# Minibinder variants against a Chloroflexota putative restriction endonuclease domain-containing protein

Target sequence: MGIQHGQQKERISLAEFFALVESDPEHRYEYIEGYAYMMTGGTPDHSIIGANMNRILGEQLRKRPCIVYNSDVYVELADKTSCLCPDASVSCDRRDRHAVKVIHFPCVVAEVLSSGTKAHDRGIKSELYQNIPTVQEILFIDTQVMRIQLYRRETDYWTMRNFTQGDTLELTSVGVHFPVVEVYEKTTFDNTFADEE

Starting binder (87 residues): MPRPYLIIESVDAKKKTVTATSSTDDGDEEVTIEFKDKKAKAKGKFKLIPKKSKGDELHITAESKKTGRIKKLSIVGNEARIYPPTR

Predicted structure:
């Protein structure tokens, strides 16, 4: 276990990737362009933010034909080159309704960044999610500052905009809206939580 | 993953600037692009070419020196518009 992530010896097939995942239930992996990457664990704040984001989406989508998934469900690209586990994803597509471990047609994906997440990794993941035709909105949620980057698909381009404390963010693809501070509730950023003082 | 990325970090419509990270597998470099400077230079792993603004849109073309991938950007308000890479 001296090598945790980014250590990659050879290209494997997608089938070999899932065999790896099944053989090692104690670790989480992502499959990126033929290579498996072992994911490191997150901090408490990372976990809280992921939980908050799943709760916000789940609550507002309760009565809609959409399912919110946490990082236990993979998002697989159609060309089978990559298989990612974002901290939250939303699929309103009937083709994903009975998914066992993989969805293909999310409209929203959200990644909670760790302190170890490098810009290169964000670049890779942003490009991969943008290549999923159903994805309309991508969130990158920072854990080192209160900031959410929203990528939104338009006809010929994507928009990117930052949202910070005091802002309200809307996910127009699913009709969800929330203040940025709700994503950061009970984290070290939350001045209203008693243990924070 | 050897290919380079240009990640837009922030947009400041008032100053007409963009902060980005020019990134490869061997390192990151922060870039600040001012759309008032007609002589903005290639930097790091990307050749950055600011274009003449058109109305309230500010344009930049970024070409990877290593892979030749081109990303086009425009800025409207506090929003970046990111066009898919060619090639």
């Amino acid at each position: 276990m001296g090598i945790q992530h980014g250590q990659q010896k050879e290209r494997i097939s997608l089938a070999e990737f899932f065999a790896l995942v099944e053989s090692d239930p104690e670790h989480r992996y992502e499959y990126i362009e033929g290579y498996a990457y072992m994911m490191t664990g997150g901090t408490p704040d990372h976990s809280i933010i992921g939980a908050n984001m799943n709760r916000i989406l789940g609550e507002q989508l309760r009565k809609r034909p959409c399912i919110v998934y946490n990082s236990d469900v993979y998002v697989e690209l159609a060309d089978k080159t990559s298989c990612l586990c974002p901290d939250a994803s939303v699929s309103c597509d009937r083709r994903d309704r009975h998914a066992v471990k993989v969805i293909h047609f999310p409209c929203v994906v959200a990644e909670v960044l760790s302190s170890g997440t490098k810009a290169h990794d964000r670049g890779i993941k942003s490009e991969l999610y943008q290549n999923i035709p159903t994805v309309q909105e991508i969130l990158f949620i920072d854990t080192q500052v209160m900031r959410i980057q929203l990528y939104r698909r338009e006809t010929d381009y994507w928009t990117m905009r930052n949202f910070t404390q005091g802002d309200t963010l809307e996910l127009t693809s699913v009709g969800v809206h929330f203040p940025v501070v709700e994503v950061y509730e009970k984290t070290t950023f939350d001045n209203t939580f008693a243990d924070e003082e | 993953m050897p290919r380079p990325y240009l990640i837009i970090e922030s947009v400041d419509a008032k100053k007409k600037t963009v902060t980005a990270t020019s990134s490869t597998d061997d390192g990151d470099e922060e870039v600040t692009i001012e759309f008032k400077d007609k002589k903005a230079k290639a930097k790091g792993k990307f050749k950055l070419i600011p274009k003449k603004s058109k109305g309230d849109e500010l344009h930049i073309t970024a070409e990877s020196k290593k892979t030749g991938r081109i990303k086009k950007l425009s800025i409207v308000g506090n929003e970046a518009r990111i066009y898919p890479p060619t090639r």

The site combined a target helix, running through A119 to E127, with neighbouring strands that carry Q149, Y151 and W158 to N162. Binder strands 1 and 2 lay against the helix, while strand 7 paired backbone to backbone with W158 and M160. Throughout, E33 and residues numbered above 100 belong to the target, and all others to the binder.

All structures and binding outcomes here were computed, and none was measured in an assay. Each variant was built on the current lead and compared with it, beginning with the starting binder.

## The N-terminal segment and its neighbours

The R3→N + I7→P + I8→T variant was predicted to lose much of its affinity. R3 had formed salt bridges with E33 and E127, I7 had rested on A119 and G123, and I8 on M160. The variant could not be placed reliably. Proline lacks a backbone NH and may have disrupted strand 1, though charge and hydrophobic surface were removed too.

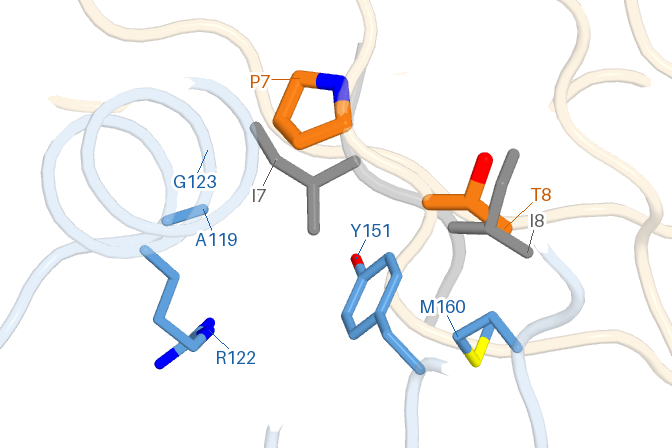
I8→T and I7→P near A119, R122, G123 and M160, with old side chains gray, new ones orange and target residues blue. Only one of the repeated predictions is pictured each time, with dashes for its possible hydrogen bonds; the text follows the consensus of the predictions, so the two can differ.

The modelled interaction between the target and the R3→K + A80→E + Y83→E variant suffered badly. The binder adopted another pose, in which K3 and E83 had no lasting contacts and E80 only grazed R147. The A80 pairing with M160 and the Y83 packing against Y157 were gone, suggesting that the added acids suited strand 7 poorly.

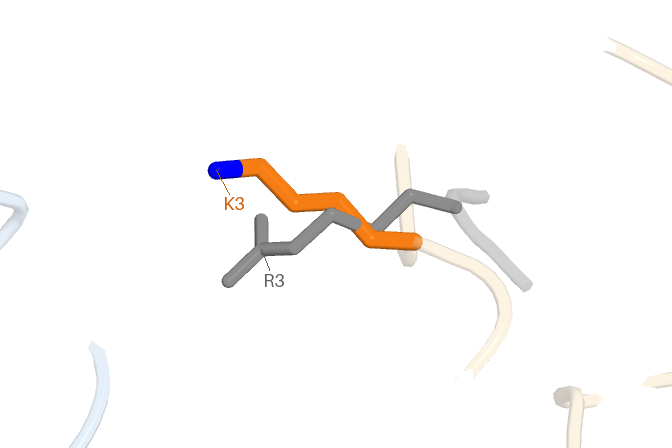
R3→K, with the old binder laid onto the new pose and no target residue near enough to draw.

Model output for R3→K + V11→I + T24→S: improved binding to the target. K3 gave up the bridge to E33, kept the one to E127 and hydrogen-bonded to H120 through its backbone. Position 11 stayed off the target, and position 24 still only brushed H120. Elsewhere, E9 gained a salt bridge and a backbone hydrogen bond to R147, which may have helped, although no single swap could be credited. This became the current lead.

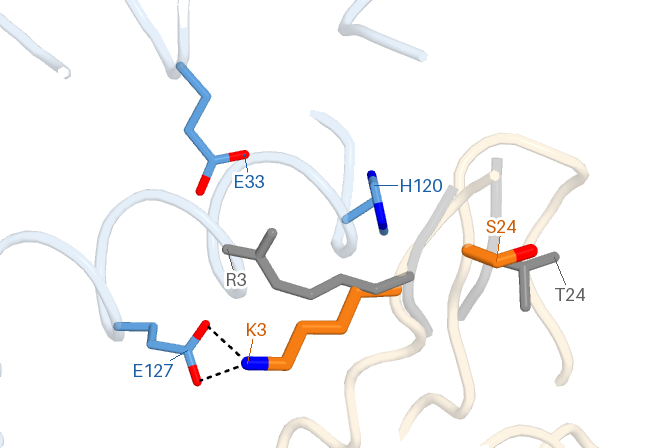
R3→K and T24→S with E33, H120 and E127.

## The start of the target helix and the strand edge

Here D28→E + K41→I + N78→D raised predicted binding. D28 had scarcely reached the helix, whereas the longer E28 lay against K118 and A119 and hydrogen-bonded to the backbone of A119 and H120. A carboxylate suits the free NH groups at the start of a helix, making this a plausible source of the gain. Position 41 remained out of contact and position 78 marginal. S23 left A119 and moved its hydrogen bond from the backbone of H120 to the side chain, and K3 lost its bond to H120. The variant became the current lead, carrying all of its swaps forward.

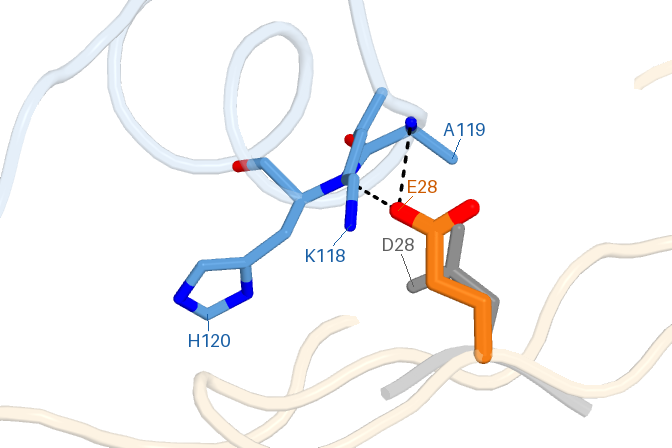
D28→E with K118, A119 and H120.

The E28→A + E79→N + A80→Q variant showed far poorer predicted binding. No dependable pose emerged. Alanine cannot make the side-chain hydrogen bonds of E28, and the other swaps altered the stretch where E79 had lain against T159 and R161 and A80 had paired with M160.

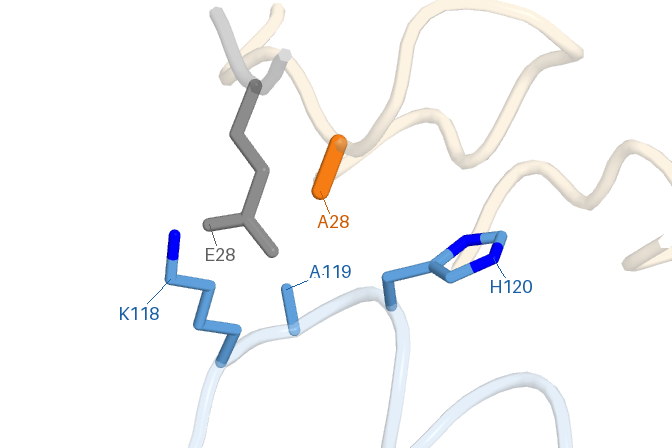
E28→A near K118, A119 and H120, with the variant laid onto the lead's pose.

As a variant of the current lead, K3→V + S23→D + D78→G was predicted to be a much weaker binder. V3 lost the salt bridge to E127, and D23 only skimmed H120, where serine had packed and hydrogen-bonded. Position 78 remained peripheral. Y5 also lost G123, I124 and its hydrogen bond to E127, suggesting a looser hold along the helix.

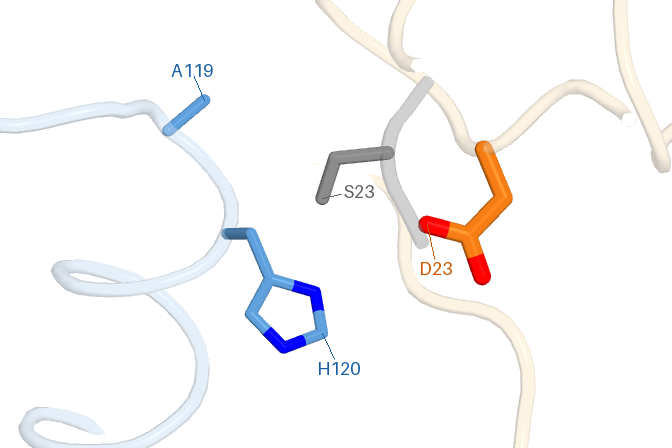
S23→D with A119 and H120.

## Side chains facing M160, Y157 and Y151

The K3→L + I8→L + Y83→H variant lost affinity in the model. L8 preserved the M160 packing and the backbone bond to Q149, and H83 still lay against Y157. L3 merely brushed H120, so the missing bridge to E127 was the most visible cost, apparently not offset by a new one between D78 and R161.

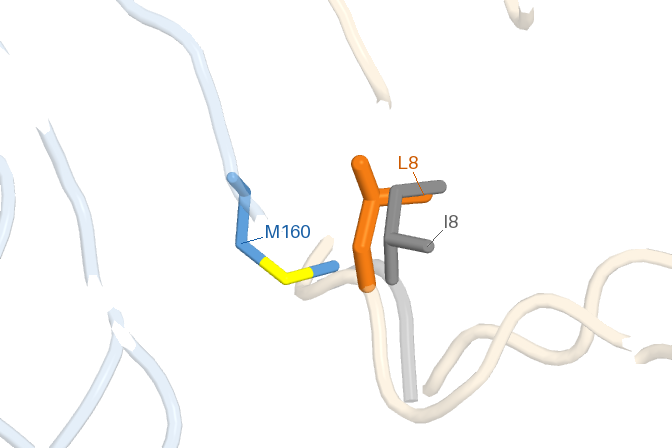
I8→L with M160.

The predicted interaction between the target and the I8→R + E28→Q + Y83→Q variant suffered severely. Its placement was too uncertain to read contacts from. Arginine put a positive charge where isoleucine had met the hydrophobic M160, while the glutamines removed the charge at the helix start and the ring against Y157. Any of these could have contributed.

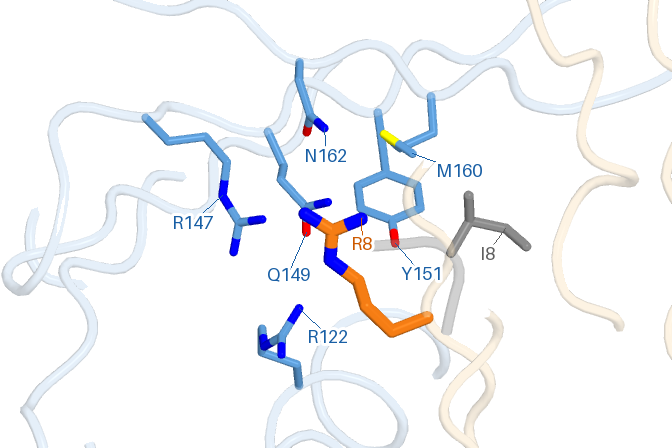
I8→R near R122, R147, Q149 and M160, with the variant laid onto the lead's pose.

Model output for E28→K + I82→R + P84→H: greatly impaired binding to the target. Again there was no trustworthy pose. Lysine is probably a poor match for the helix start beside K118, and arginine for the place where I82 had packed against Y151 while pairing with W158. P84 had been only at the fringe of D156 and Y157.

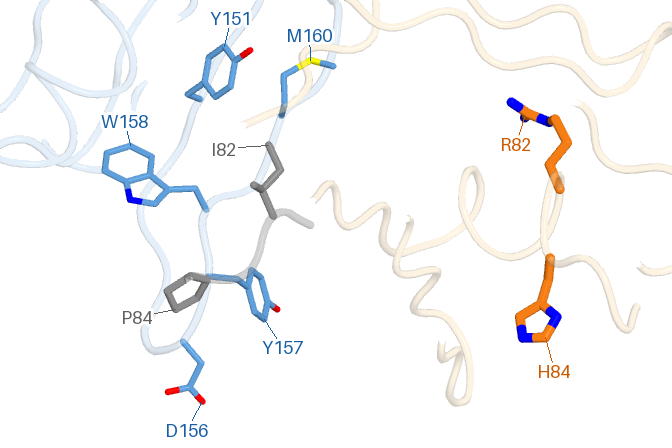
I82→R and P84→H near Y151, D156, Y157 and W158, with the variant laid onto the lead's pose.

Here M1→V + A80→Y + Y83→H sharply lowered predicted binding. Position 1 had no stable contact before or after, and H83 retained Y157. Y80 kept the backbone pairing and added packing against M160, while D78 bridged to R161. However, I8 and E9 lost their backbone bonds to Q149, and E9 its bridge to R147. The bulky ring may have displaced strand 1.

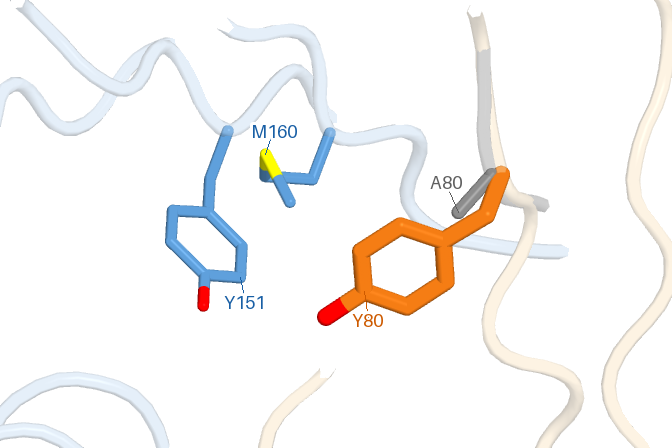
A80→Y with Y151 and M160.

## Along the helix and around R122

The Y5→D + S24→G + E79→Q variant showed poorer binding in the prediction. Y5 had spread over H120, G123, I124 and E127 and hydrogen-bonded to the last. D5 lost all this and put a like charge beside E127, a likely penalty. G24 left H120, Q79 kept R161 but not T159, and I7 came off G123. New contacts from D78 to R161 and a hydrogen bond from R81 to Y157 did not make up the difference.

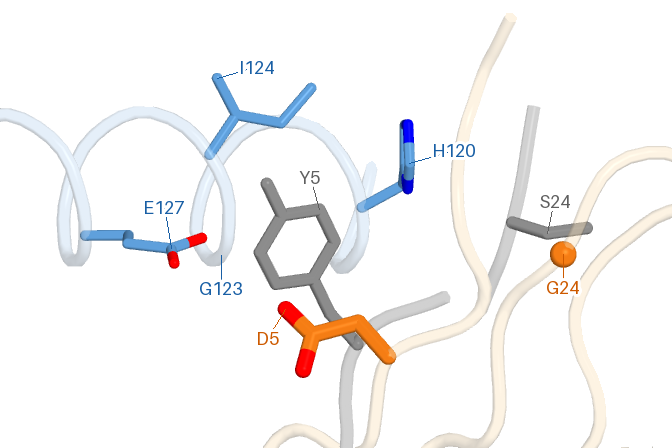
Y5→D and S24→G with H120, G123, I124 and E127.

As a variant of the current lead, M1→K + K3→L + E28→Y was expected to bind far more weakly. None of the new residues held a contact, so the K3 salt bridge and the E28 bonds to the helix start vanished together, probably explaining the drop. The Y5 bond to E127 and the E9 bond to Q149 also went, although K71 bridged to E127 and A80 packed against M160.

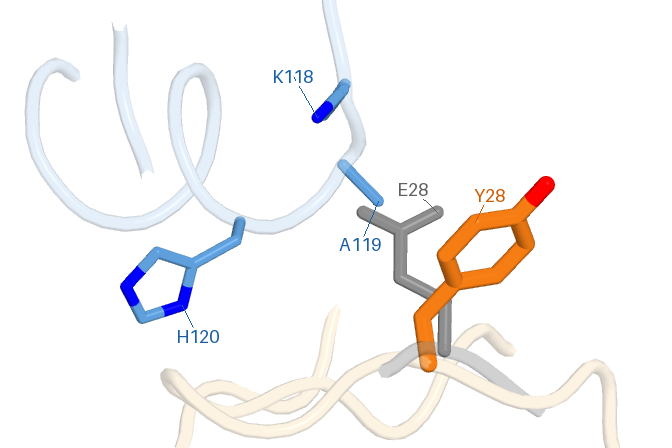
E28→Y with K118, A119 and H120.

The E9→N + D78→N + P84→G variant was predicted to lose a great deal of affinity. N9 kept backbone bonds to Q149 and N162 but lost R147, and offered R122 a hydrogen bond instead of a salt bridge. A neutral amide probably served these arginines less well. N78 stayed marginal, G84 only grazed Q130, and Y5 lost G123, I124 and its hydrogen bond to E127.

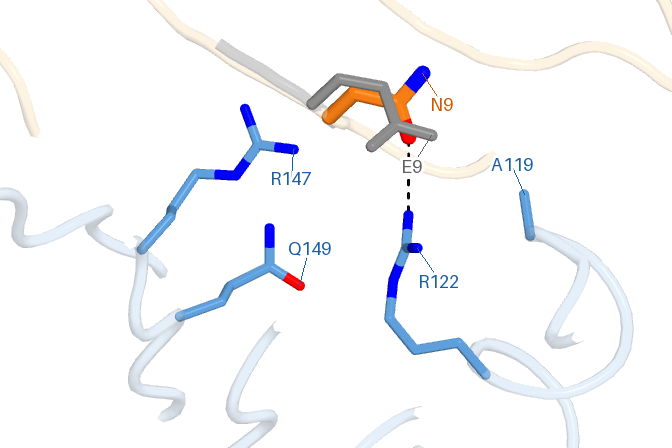
E9→N with R122, R147 and Q149.

The computed interaction between the target and the S24→T + E28→D + A80→V variant suffered. The shorter D28 hydrogen-bonded only to the backbone of A119, consistent with reach mattering as well as charge. T24 still brushed H120, and V80 added M160 packing to its backbone pairing. S23 returned to A119 and the backbone of H120, and D78 bridged to R161, but E9 lost its bond to Q149.

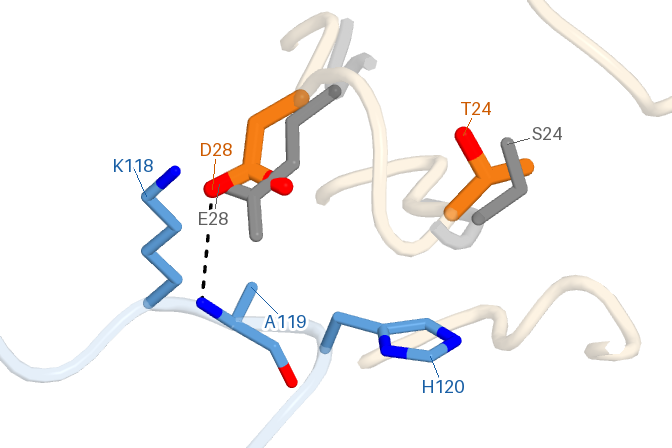
E28→D and S24→T with K118, A119 and H120.

Model output for K3→R + I7→M + A80→G: strongly impaired binding to the target. R3 bridged to E33 as well as E127, and both R3 and S23 gained hydrogen bonds to H120. G80 kept its pairing with M160, and M7 added R122 to the isoleucine's contacts. Meanwhile E9 lost R147 and Q149. Methionine may have crowded that corner, though the contacts did not clearly explain so large a drop.

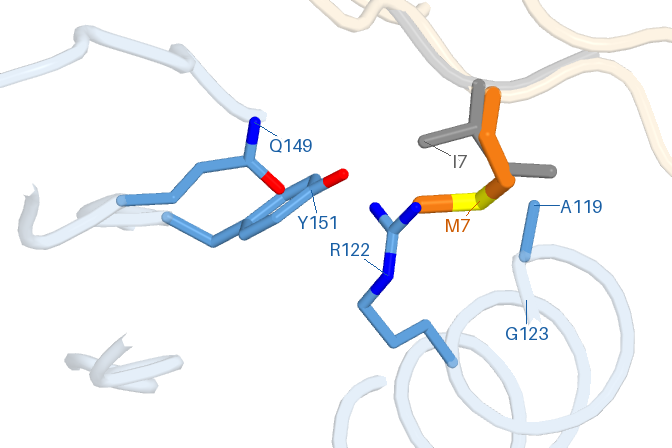
I7→M with A119, R122, G123 and Q149.

Here E9→A + R69→Y + A80→E greatly lowered predicted binding. A9 retained only the backbone bond to N162, and the missing salt bridges to R122 and R147 were a likely cost. Position 69 was out of contact before and after. E80 paired with and packed against M160, and I82 gained packing against W158, but I7 left G123 and S23 lost its hydrogen bond to H120.

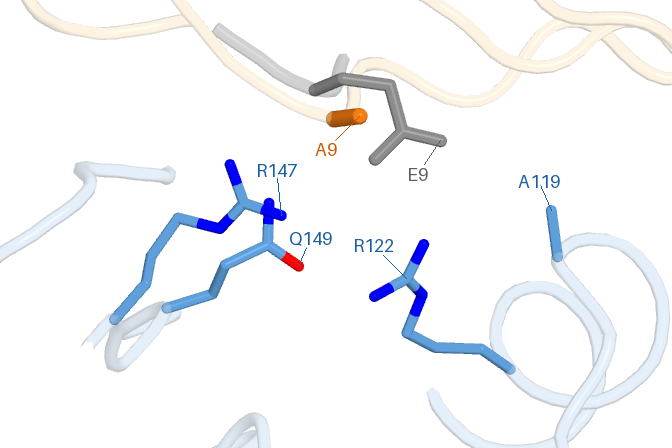
E9→A with R122, R147 and Q149.

## The resulting interface

The best design carried R3→K + V11→I + T24→S + D28→E + K41→I + N78→D. It was predicted to bind far better than the starting binder, with a confidently modelled interface.

Final binder: MPKPYLIIESIDAKKKTVTATSSSDDGEEEVTIEFKDKKAIAKGKFKLIPKKSKGDELHITAESKKTGRIKKLSIVGDEARIYPPTR

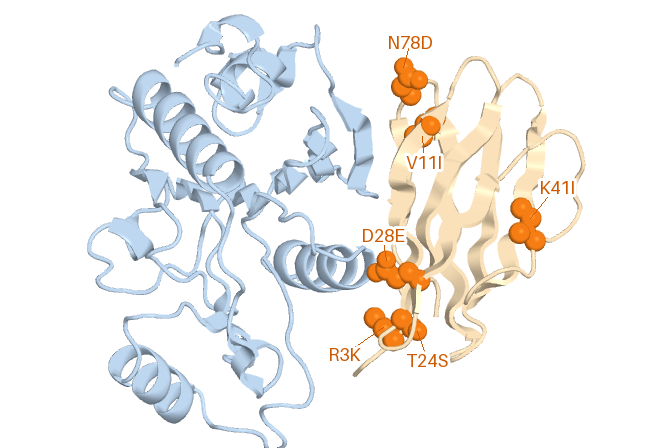
The final complex, with the target pale blue, the binder pale orange and side chains that differ from the start as orange spheres.

## What the target wants

Because the swaps came in groups, preferences at single positions are inferred. Along the helix, the predictions favor glutamate at 28 to reach the backbone of A119 and H120, serine at 23 beside H120, tyrosine at 5 across the helix face, and a positive residue at 3 for E127. Beside the target's strands, they favor isoleucine at 7 against A119 and G123, an aliphatic side chain at 8 against M160, and glutamate at 9 for R122 and R147. On strand 7, they favor intact backbone pairing, with E79 against T159 and R161, alanine at 80, isoleucine at 82 against Y151, and an aromatic ring at 83 against Y157.

The predictions argue against proline at 7, an acid beside E127, charges at 8, 80, 82 or 83, and removing the carboxylate at 9 or 28. Extra packing at 80 never came with better predicted binding, and it often coincided with losing the backbone bond between E9 and Q149.